# Designing an antibody Fv against a PepSY domain-containing protein

The target, a PepSY domain-containing protein from Rhizobiaceae: MKSSILLALAIMAAPPAQARDDCDVPIKDWQTRDAVRALAETKGWVLQRIKIDDGCYEVHGTDQDGKRFEAKIDPATLTVIEIELNHKRR

The starting Fv, with its heavy chain (HC) and light chain (LC) each numbered sequentially: VH: QVQLVQSGAEVKKPGASVKVSCKASGYFTTKIHFHWVRQAPGQGLEWMGRIKPKSDNTKYAPRLQDRVTMTRDTSTSTVYMELSSLRSEDTAVYYCARQIVGLDTDEMYWGQGTTVTVSS VL: DVVMTQSPLSLPVTLGQPASISCKSSQSLEIRDLTIELNWFQQRPGQSPRRLIYELSILDSGVPDRFSGSGSGTDFTLKISRVEAEDVGVYYCMQSVIAVMTFGQGTRLEIK

A model of the two together, with the target as the first chain:
Amino acid sequence: MKSSILLALAIMAAPPAQARDDCDVPIKDWQTRDAVRALAETKGWVLQRIKIDDGCYEVHGTDQDGKRFEAKIDPATLTVIEIELNHKRR
Amino acid sequence: QVQLVQSGAEVKKPGASVKVSCKASGYFTTKIHFHWVRQAPGQGLEWMGRIKPKSDNTKYAPRLQDRVTMTRDTSTSTVYMELSSLRSEDTAVYYCARQIVGLDTDEMYWGQGTTVTVSS
Amino acid sequence: DVVMTQSPLSLPVTLGQPASISCKSSQSLEIRDLTIELNWFQQRPGQSPRRLIYELSILDSGVPDRFSGSGSGTDFTLKISRVEAEDVGVYYCMQSVIAVMTFGQGTRLEIK
């Protein structure tokens, strides 16, 4: 009886965590704009704009260090999907 | 000036595939979306899907998702739409549109359209 | 999917008179206190489409201010304050609130 078990942890890498840049949330399940503003307050963000892009919230503003940024936010969970420093003006 | 130039007209038989190209000026950025919209003769506009060329992420209209594939070539700033298992009802003008969603702006430019004729 | 329904489908107008095109969505496009992602497109005969309005009421670049968009809930309207000959064409609403975008069926505007 041999039981040398090769525990290959198959880390099957989950397929690489897909870089999400869109959202697929039914409209009825969206959190409000006020909830997005509350999230921004917890992060020290000053929001210039809240808009919709690809089924997600997209916010534009200034972070707590005074740098301009944009972020994509899941409209149901308010998870921040993506943050970018915005180096293009206008 | 931003220009979108699409490939030329195509005539196909039912069951074939067609691949339409849309060449843009400039580099692909995270702000850029390419939409494909088609219009059958005498009919309205139908959104087919979009590709975000920087991330290579796609979203397709559910009615077409089994037959449509959108791809890009970053080195030539070109996006492609391929439609398989063609039927006569796929006869249409196929448009690409580039949308740039910036900080305070939203800009949209359209290609000239590509006529695809599917005849038995 | 969100179905967009336009009326009328054919709109004959007299030059210089106002025109109004209705678009209704199968579900509310409102997210409380947020700009509604409702768009309007124009297609002149023989041309590619052109966006006129995005975010419910923002005119796209180069669009004359005789065009305006409004609405709430499921009911949206494109207005032309004084129709000009160059306004002949087909007009489409389109929602972009969710990632799967949908057009209305179109309204043909003609000069009578």

All structures and binding outcomes here are computer predictions, not measurements.

## The HC loops and LC CDR1

How do HC His33Tyr and HC Asn57Trp affect the starting design, our first template? The variant probably underperforms it. Both replacements add aromatic bulk, in CDR1 and CDR2, but neither design has a reliable modelled position on the target, so contacts cannot explain the result.

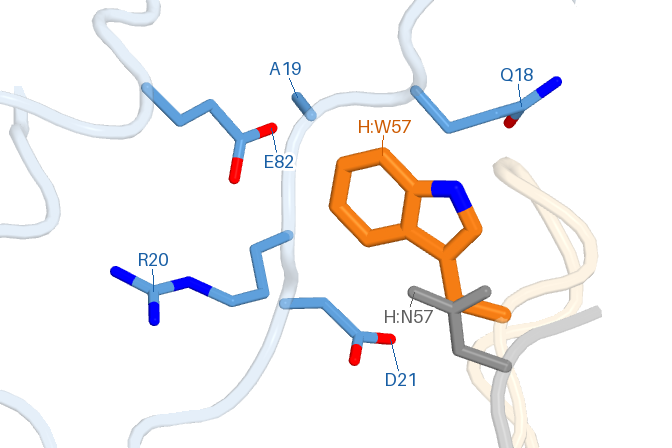
HC Asn57Trp (old side chain gray, new orange) is shown with target Gln18, Ala19, Arg20, Asp21 and Glu82 (blue). Throughout, dashed lines are the polar contacts of just the one model drawn; the text follows the consensus of the predictions, so the two can differ.

Would LC Arg32Ser and LC Glu37Lys make the binder better? Probably yes, by a wide margin, and both enter the template. The complex is now modelled with confidence: LC Ser32 hydrogen-bonds to the backbone of target Arg33, and LC Lys37 rests against target Ile52. Removing a positive charge near that arginine may help, though neither replacement is tested alone.

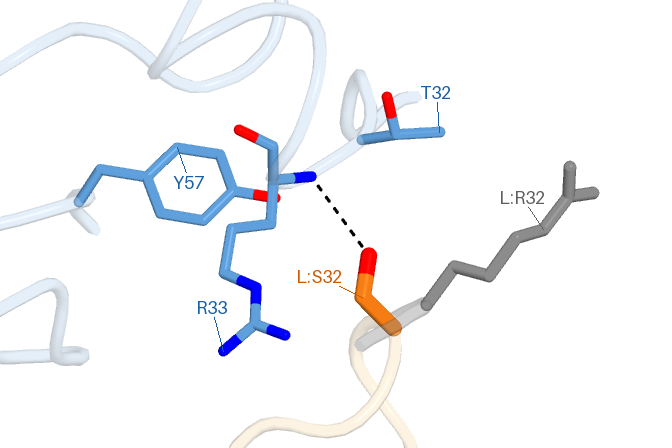
LC Arg32Ser is shown with target Thr32, Arg33 and Tyr57.

Do HC Ser55Lys and HC Leu103Glu leave affinity intact? Yes, predicted affinity is about the same, and the template stays. HC position 55 trades a hydrogen bond to target Asp21 for a salt bridge to target Glu82. In CDR3, HC Glu103 pairs with target Arg68 but gives up packing against target Arg49 and a backbone hydrogen bond to target Lys51. Gains and losses may cancel.

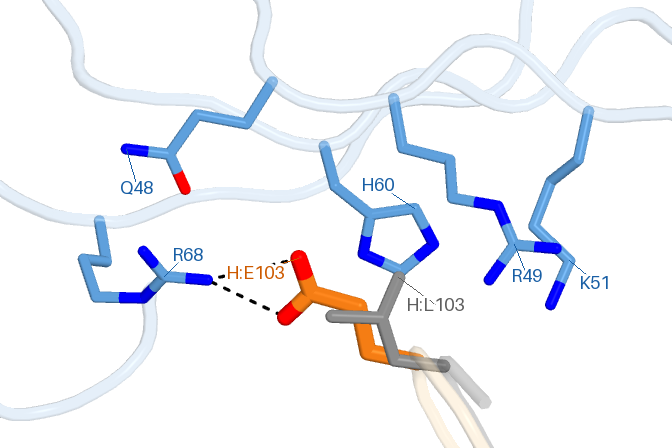
HC Leu103Glu is shown with target Arg49, Lys51, His60 and Arg68.

Are HC Lys52Thr and LC Lys37Thr together affinity-enhancing, affinity-reducing or affinity-neutral? Strongly affinity-reducing, by prediction. HC Lys52 in CDR2 forms salt bridges with target Asp21 and Asp54, whereas the short, uncharged threonine only grazes the latter. LC Thr37 loses the contact with target Ile52. Either loss could matter.

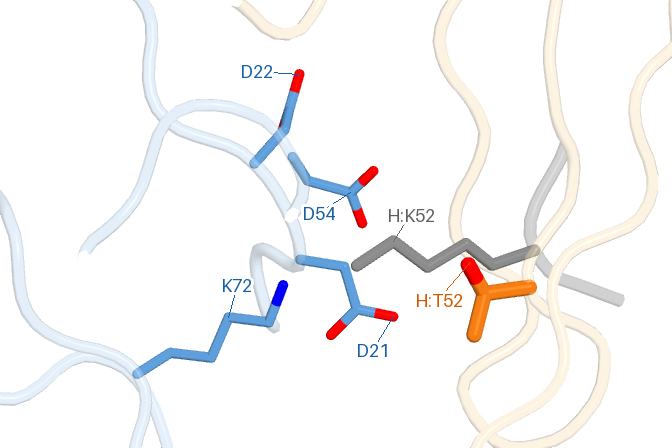
HC Lys52Thr is shown with target Asp21, Asp22, Asp54 and Lys72.

## The target surface around Ile27 and Asp21

How does a variant with LC Ile31Glu and LC Ile98Phe compare with the template? It probably falls far short. LC Ile31 nestles against target Trp30, Ile52 and Tyr57, while glutamate meets only target Ile27, suggesting that this nonpolar patch disfavors charge. In CDR3, LC Phe98 keeps the old contact with target Ile27.

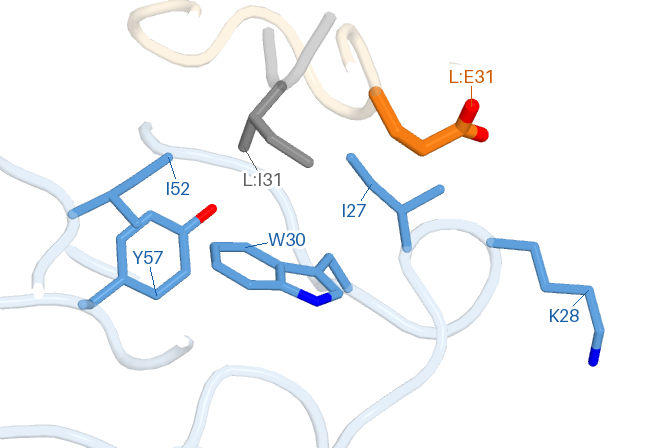
LC Ile31Glu is shown with target Ile27, Trp30, Ile52 and Tyr57.

Would HC Ser55Lys and LC Ile98Leu improve the binder? Probably, yes, and this variant becomes the template. HC Lys55 exchanges the hydrogen bond to target Asp21 for salt bridges with target Glu82 and Glu84. LC Leu98 lies against target Ile27, as isoleucine did. The extra charge pairing may help, but the same lysine brought no gain alongside HC Leu103Glu, so leucine's shape may also count.

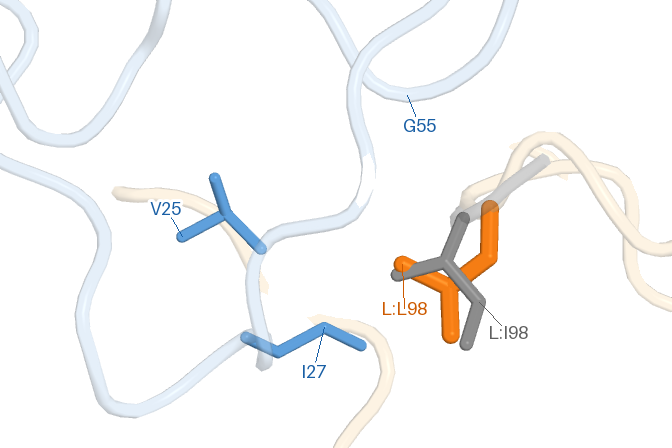
LC Ile98Leu is shown with target Val25, Ile27 and Gly55.

Does affinity survive HC Lys52Gly and LC Leu29Phe? No, predicted affinity drops sharply, and the Fv can no longer be placed reliably. Glycine removes a side chain that pairs with target Asp21, Asp53 and Asp54, a plausible cause. LC Leu29 only brushes target Ile27, but a larger ring there could disturb its loop.

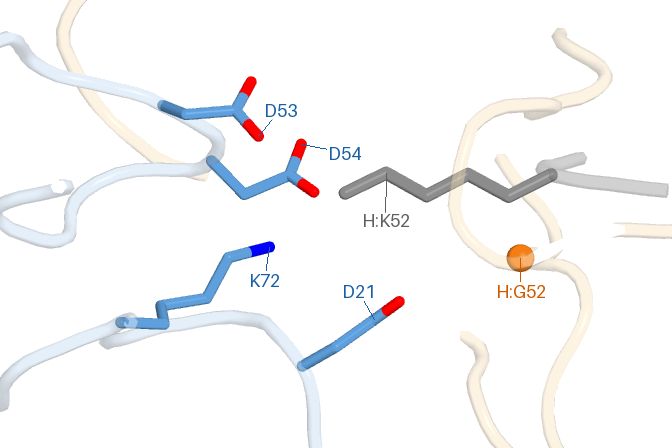
HC Lys52Gly is shown with target Asp21, Asp53, Asp54 and Lys72.

## LC CDR1 and the charged HC contacts

Do HC Asp104Thr and LC Leu34Pro enhance affinity, reduce it or leave it alone? They are predicted to reduce it greatly. HC Thr104 loses the salt bridge to target Arg49. LC Leu34 fits against target Arg33, Ile50, Ile52 and Tyr57, while proline just skims the arginine. A charge pair and nonpolar packing disappear together, so their costs cannot be separated.

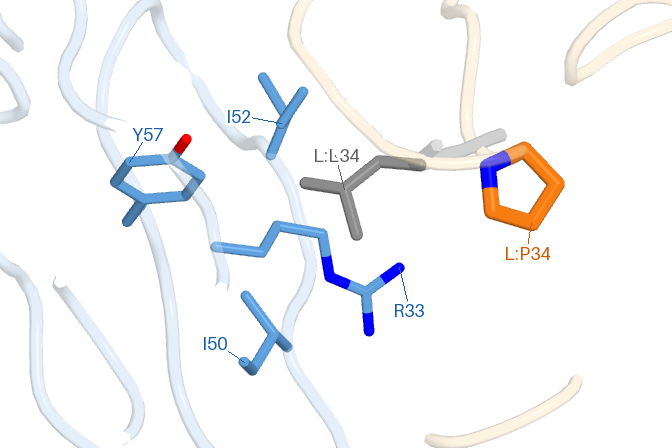
LC Leu34Pro is shown with target Arg33, Ile50, Ile52 and Tyr57.

How does the binder fare with HC Lys31Asn and LC Leu34Asp? It probably performs far below the template. Neither new residue holds a stable contact, so both the HC Lys31 salt bridge to target Glu70 and the LC Leu34 packing are gone. A short, charged aspartate seems poorly suited to a surface of isoleucines and tyrosine.

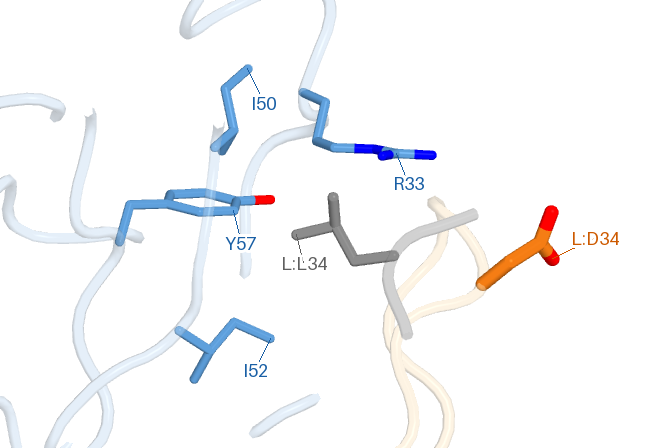
LC Leu34Asp is shown with target Arg33, Ile50, Ile52 and Tyr57.

Would HC Asp56Gly and HC Leu103Glu make a better binder? Probably not; it looks unchanged, and the template stays. HC position 56 has no lasting target contact with either residue. HC Glu103 again gains target Arg68 at the expense of some packing and one backbone hydrogen bond, apparently an even trade.

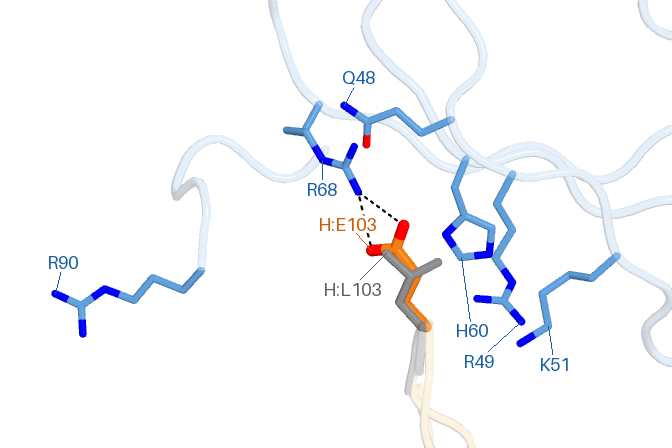
HC Leu103Glu is shown with target Arg49, Lys51, His60, Arg68 and Arg90.

Do HC Lys52Arg and LC Leu29Lys preserve affinity? No, computed affinity falls steeply. HC Arg52 keeps all three aspartate salt bridges, and LC Lys29 replaces a glancing contact with packing and a hydrogen bond at target Lys28, so these contacts do not explain the fall. Elsewhere, LC Ile31 leaves target Trp30 and HC Arg50 loses target Asp21, which may signal a shifted fit.

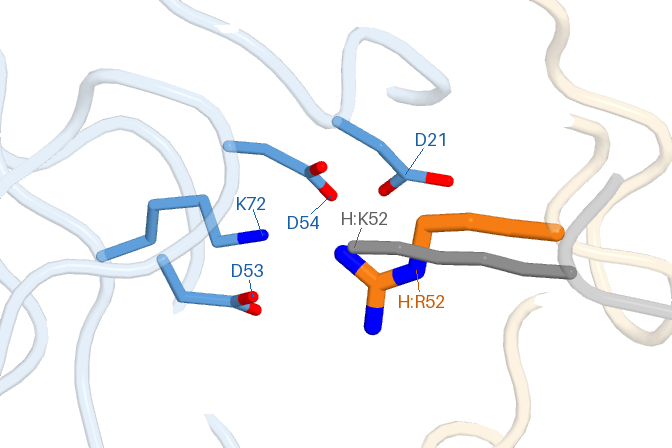
HC Lys52Arg is shown with target Asp21, Asp53, Asp54 and Lys72.

Is LC Leu34Tyr with LC Leu98Thr enhancing, reducing or neutral for affinity? Strongly reducing, in the prediction. LC Tyr34 gains target Lys51 and a hydrogen bond to the target Ile52 backbone, but loses target Ile50 and Tyr57. Its ring may be too large for leucine's place. LC Thr98 still meets target Ile27, though with a smaller, more polar side chain.

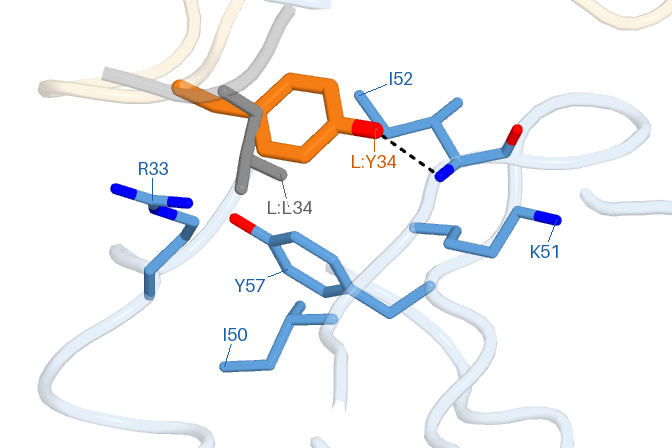
LC Leu34Tyr is shown with target Arg33, Ile50, Lys51, Ile52 and Tyr57.

## The two CDR1 loops and their neighbors

How do HC His33Arg and LC Thr35Pro affect the binder? It probably outperforms the template, and both replacements are carried forward. HC His33 hardly reaches target Asp53, whereas the longer, positive arginine forms a salt bridge with it. LC Pro35 adds a faint contact with target Ile52 and may stiffen its loop. Either could contribute.

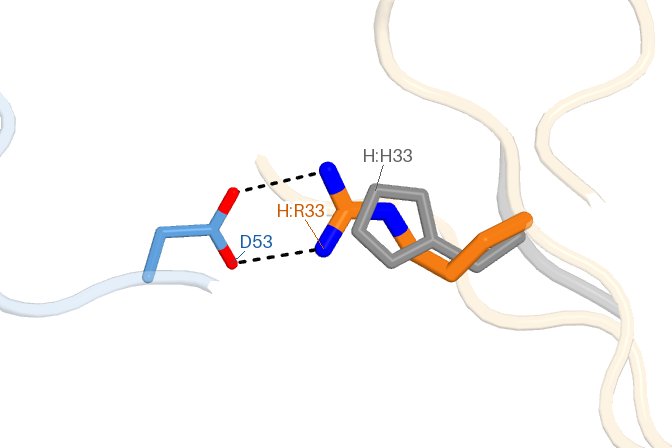
HC His33Arg is shown with target Asp53.

Would HC Thr30Lys and LC Asp33Asn improve on this template? Probably not; the variant looks equivalent and is not kept. HC position 30 swaps packing against target Glu84 for a hydrogen bond to target Asn86. LC Asn33 loses the salt bridge to target Arg33, suggesting that this pair is dispensable or that its loss is offset.

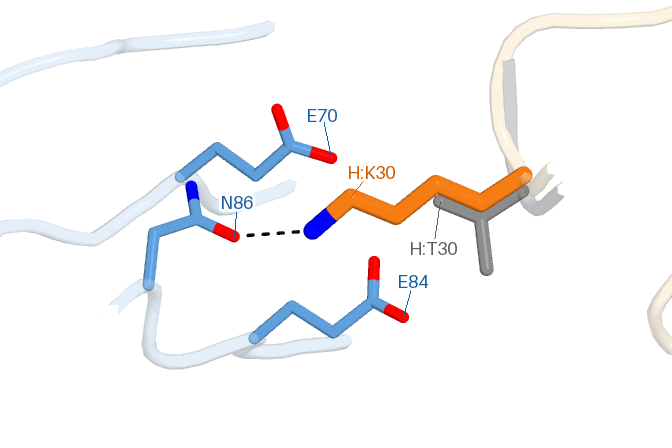
HC Thr30Lys is shown with target Glu70, Glu84 and Asn86.

Is affinity intact after LC Ser28Asp and LC Leu34Arg? No, it is expected to drop. LC position 28 only grazes target Ile27 either way. LC Arg34 abandons leucine's packing and barely reaches target Arg33, while LC Ile31 loses target Ile52 and Tyr57. Poorer coverage of the nonpolar patch is a likely reason.

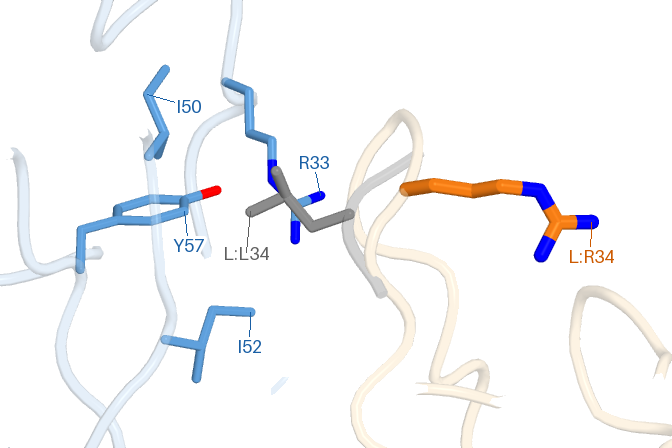
LC Leu34Arg is shown with target Arg33, Ile50, Ile52 and Tyr57.

Are HC Thr30Lys and HC Asn57Arg affinity-enhancing, affinity-reducing or affinity-neutral? The pair is predicted to be neutral, so the template stays. Where the old residues only packed, HC Lys30 forms a salt bridge with target Glu84, and HC Arg57 with target Asp21 and Glu82. However, LC contacts with target Asp22, Ile27 and Gly55 are lost, and the new pairs may barely repay the cost of shedding water.

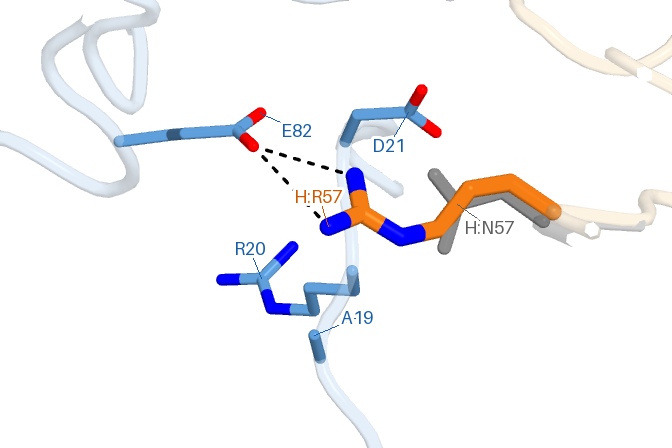
HC Asn57Arg is shown with target Ala19, Arg20, Asp21 and Glu82.

How does a variant with LC Ser32Ala and LC Leu34Tyr measure up? It probably underperforms the template by a wide margin. Lacking a hydroxyl, alanine loses the hydrogen bond to the target Arg33 backbone. Tyrosine again misses target Ile50 and Tyr57, which supports a shape mismatch, although it is never tested alone.

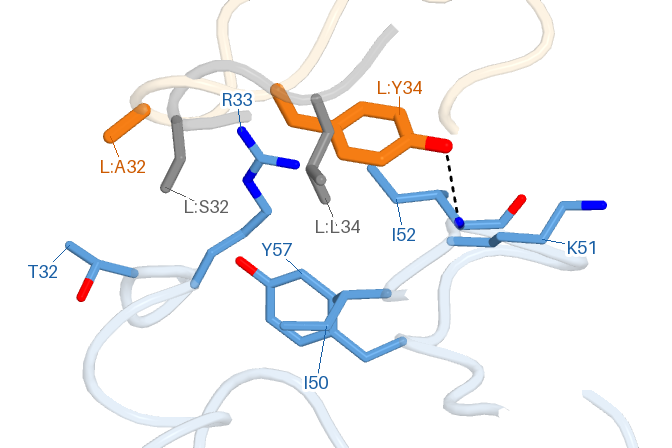
LC Leu34Tyr and LC Ser32Ala are shown with target Thr32, Arg33, Ile50, Lys51, Ile52 and Tyr57.

## The whole interface

The best design carries HC His33Arg and Ser55Lys, with LC Arg32Ser, Thr35Pro, Glu37Lys and Ile98Leu. It is predicted to bind far better than the start, through a confidently modelled interface.

Its sequence: VH: QVQLVQSGAEVKKPGASVKVSCKASGYFTTKIRFHWVRQAPGQGLEWMGRIKPKKDNTKYAPRLQDRVTMTRDTSTSTVYMELSSLRSEDTAVYYCARQIVGLDTDEMYWGQGTTVTVSS VL: DVVMTQSPLSLPVTLGQPASISCKSSQSLEISDLPIKLNWFQQRPGQSPRRLIYELSILDSGVPDRFSGSGSGTDFTLKISRVEAEDVGVYYCMQSVLAVMTFGQGTRLEIK

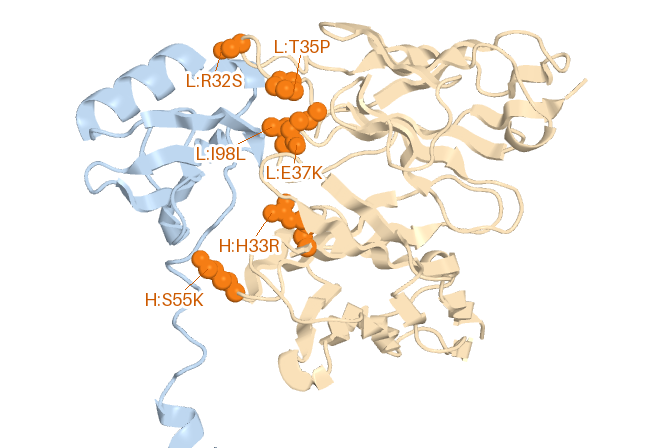
The final complex shows the target in pale blue and the binder in pale orange, with side chains that differ from the start as orange spheres.

On the LC side, the predictions favor aliphatic side chains: LC Ile31 and LC Leu34 against the patch around target Ile52 and Tyr57, and LC Leu98 against target Ile27. Beside them, the favored pairing is a small hydrogen-bonding serine at LC 32 and a long lysine at LC 37.

On the HC side, they favor positive residues facing the target's acids. HC Arg33, Arg50 and Lys52 share target Asp21, Asp53 and Asp54, while HC Lys31 and Lys55 cover target Glu70, Glu82 and Glu84. HC CDR3 adds backbone hydrogen bonds along a target strand, and HC Asp104 pairs with target Arg49. HC positions 30, 56 and 103 appear more tolerant.

The predictions argue against shortening HC Lys52, charging LC Ile31, or putting proline, tyrosine or a charged residue at LC 34, with the caution that every replacement is judged in a pair. They favor preserving the nonpolar fit, since extra salt bridges do not always improve predicted binding.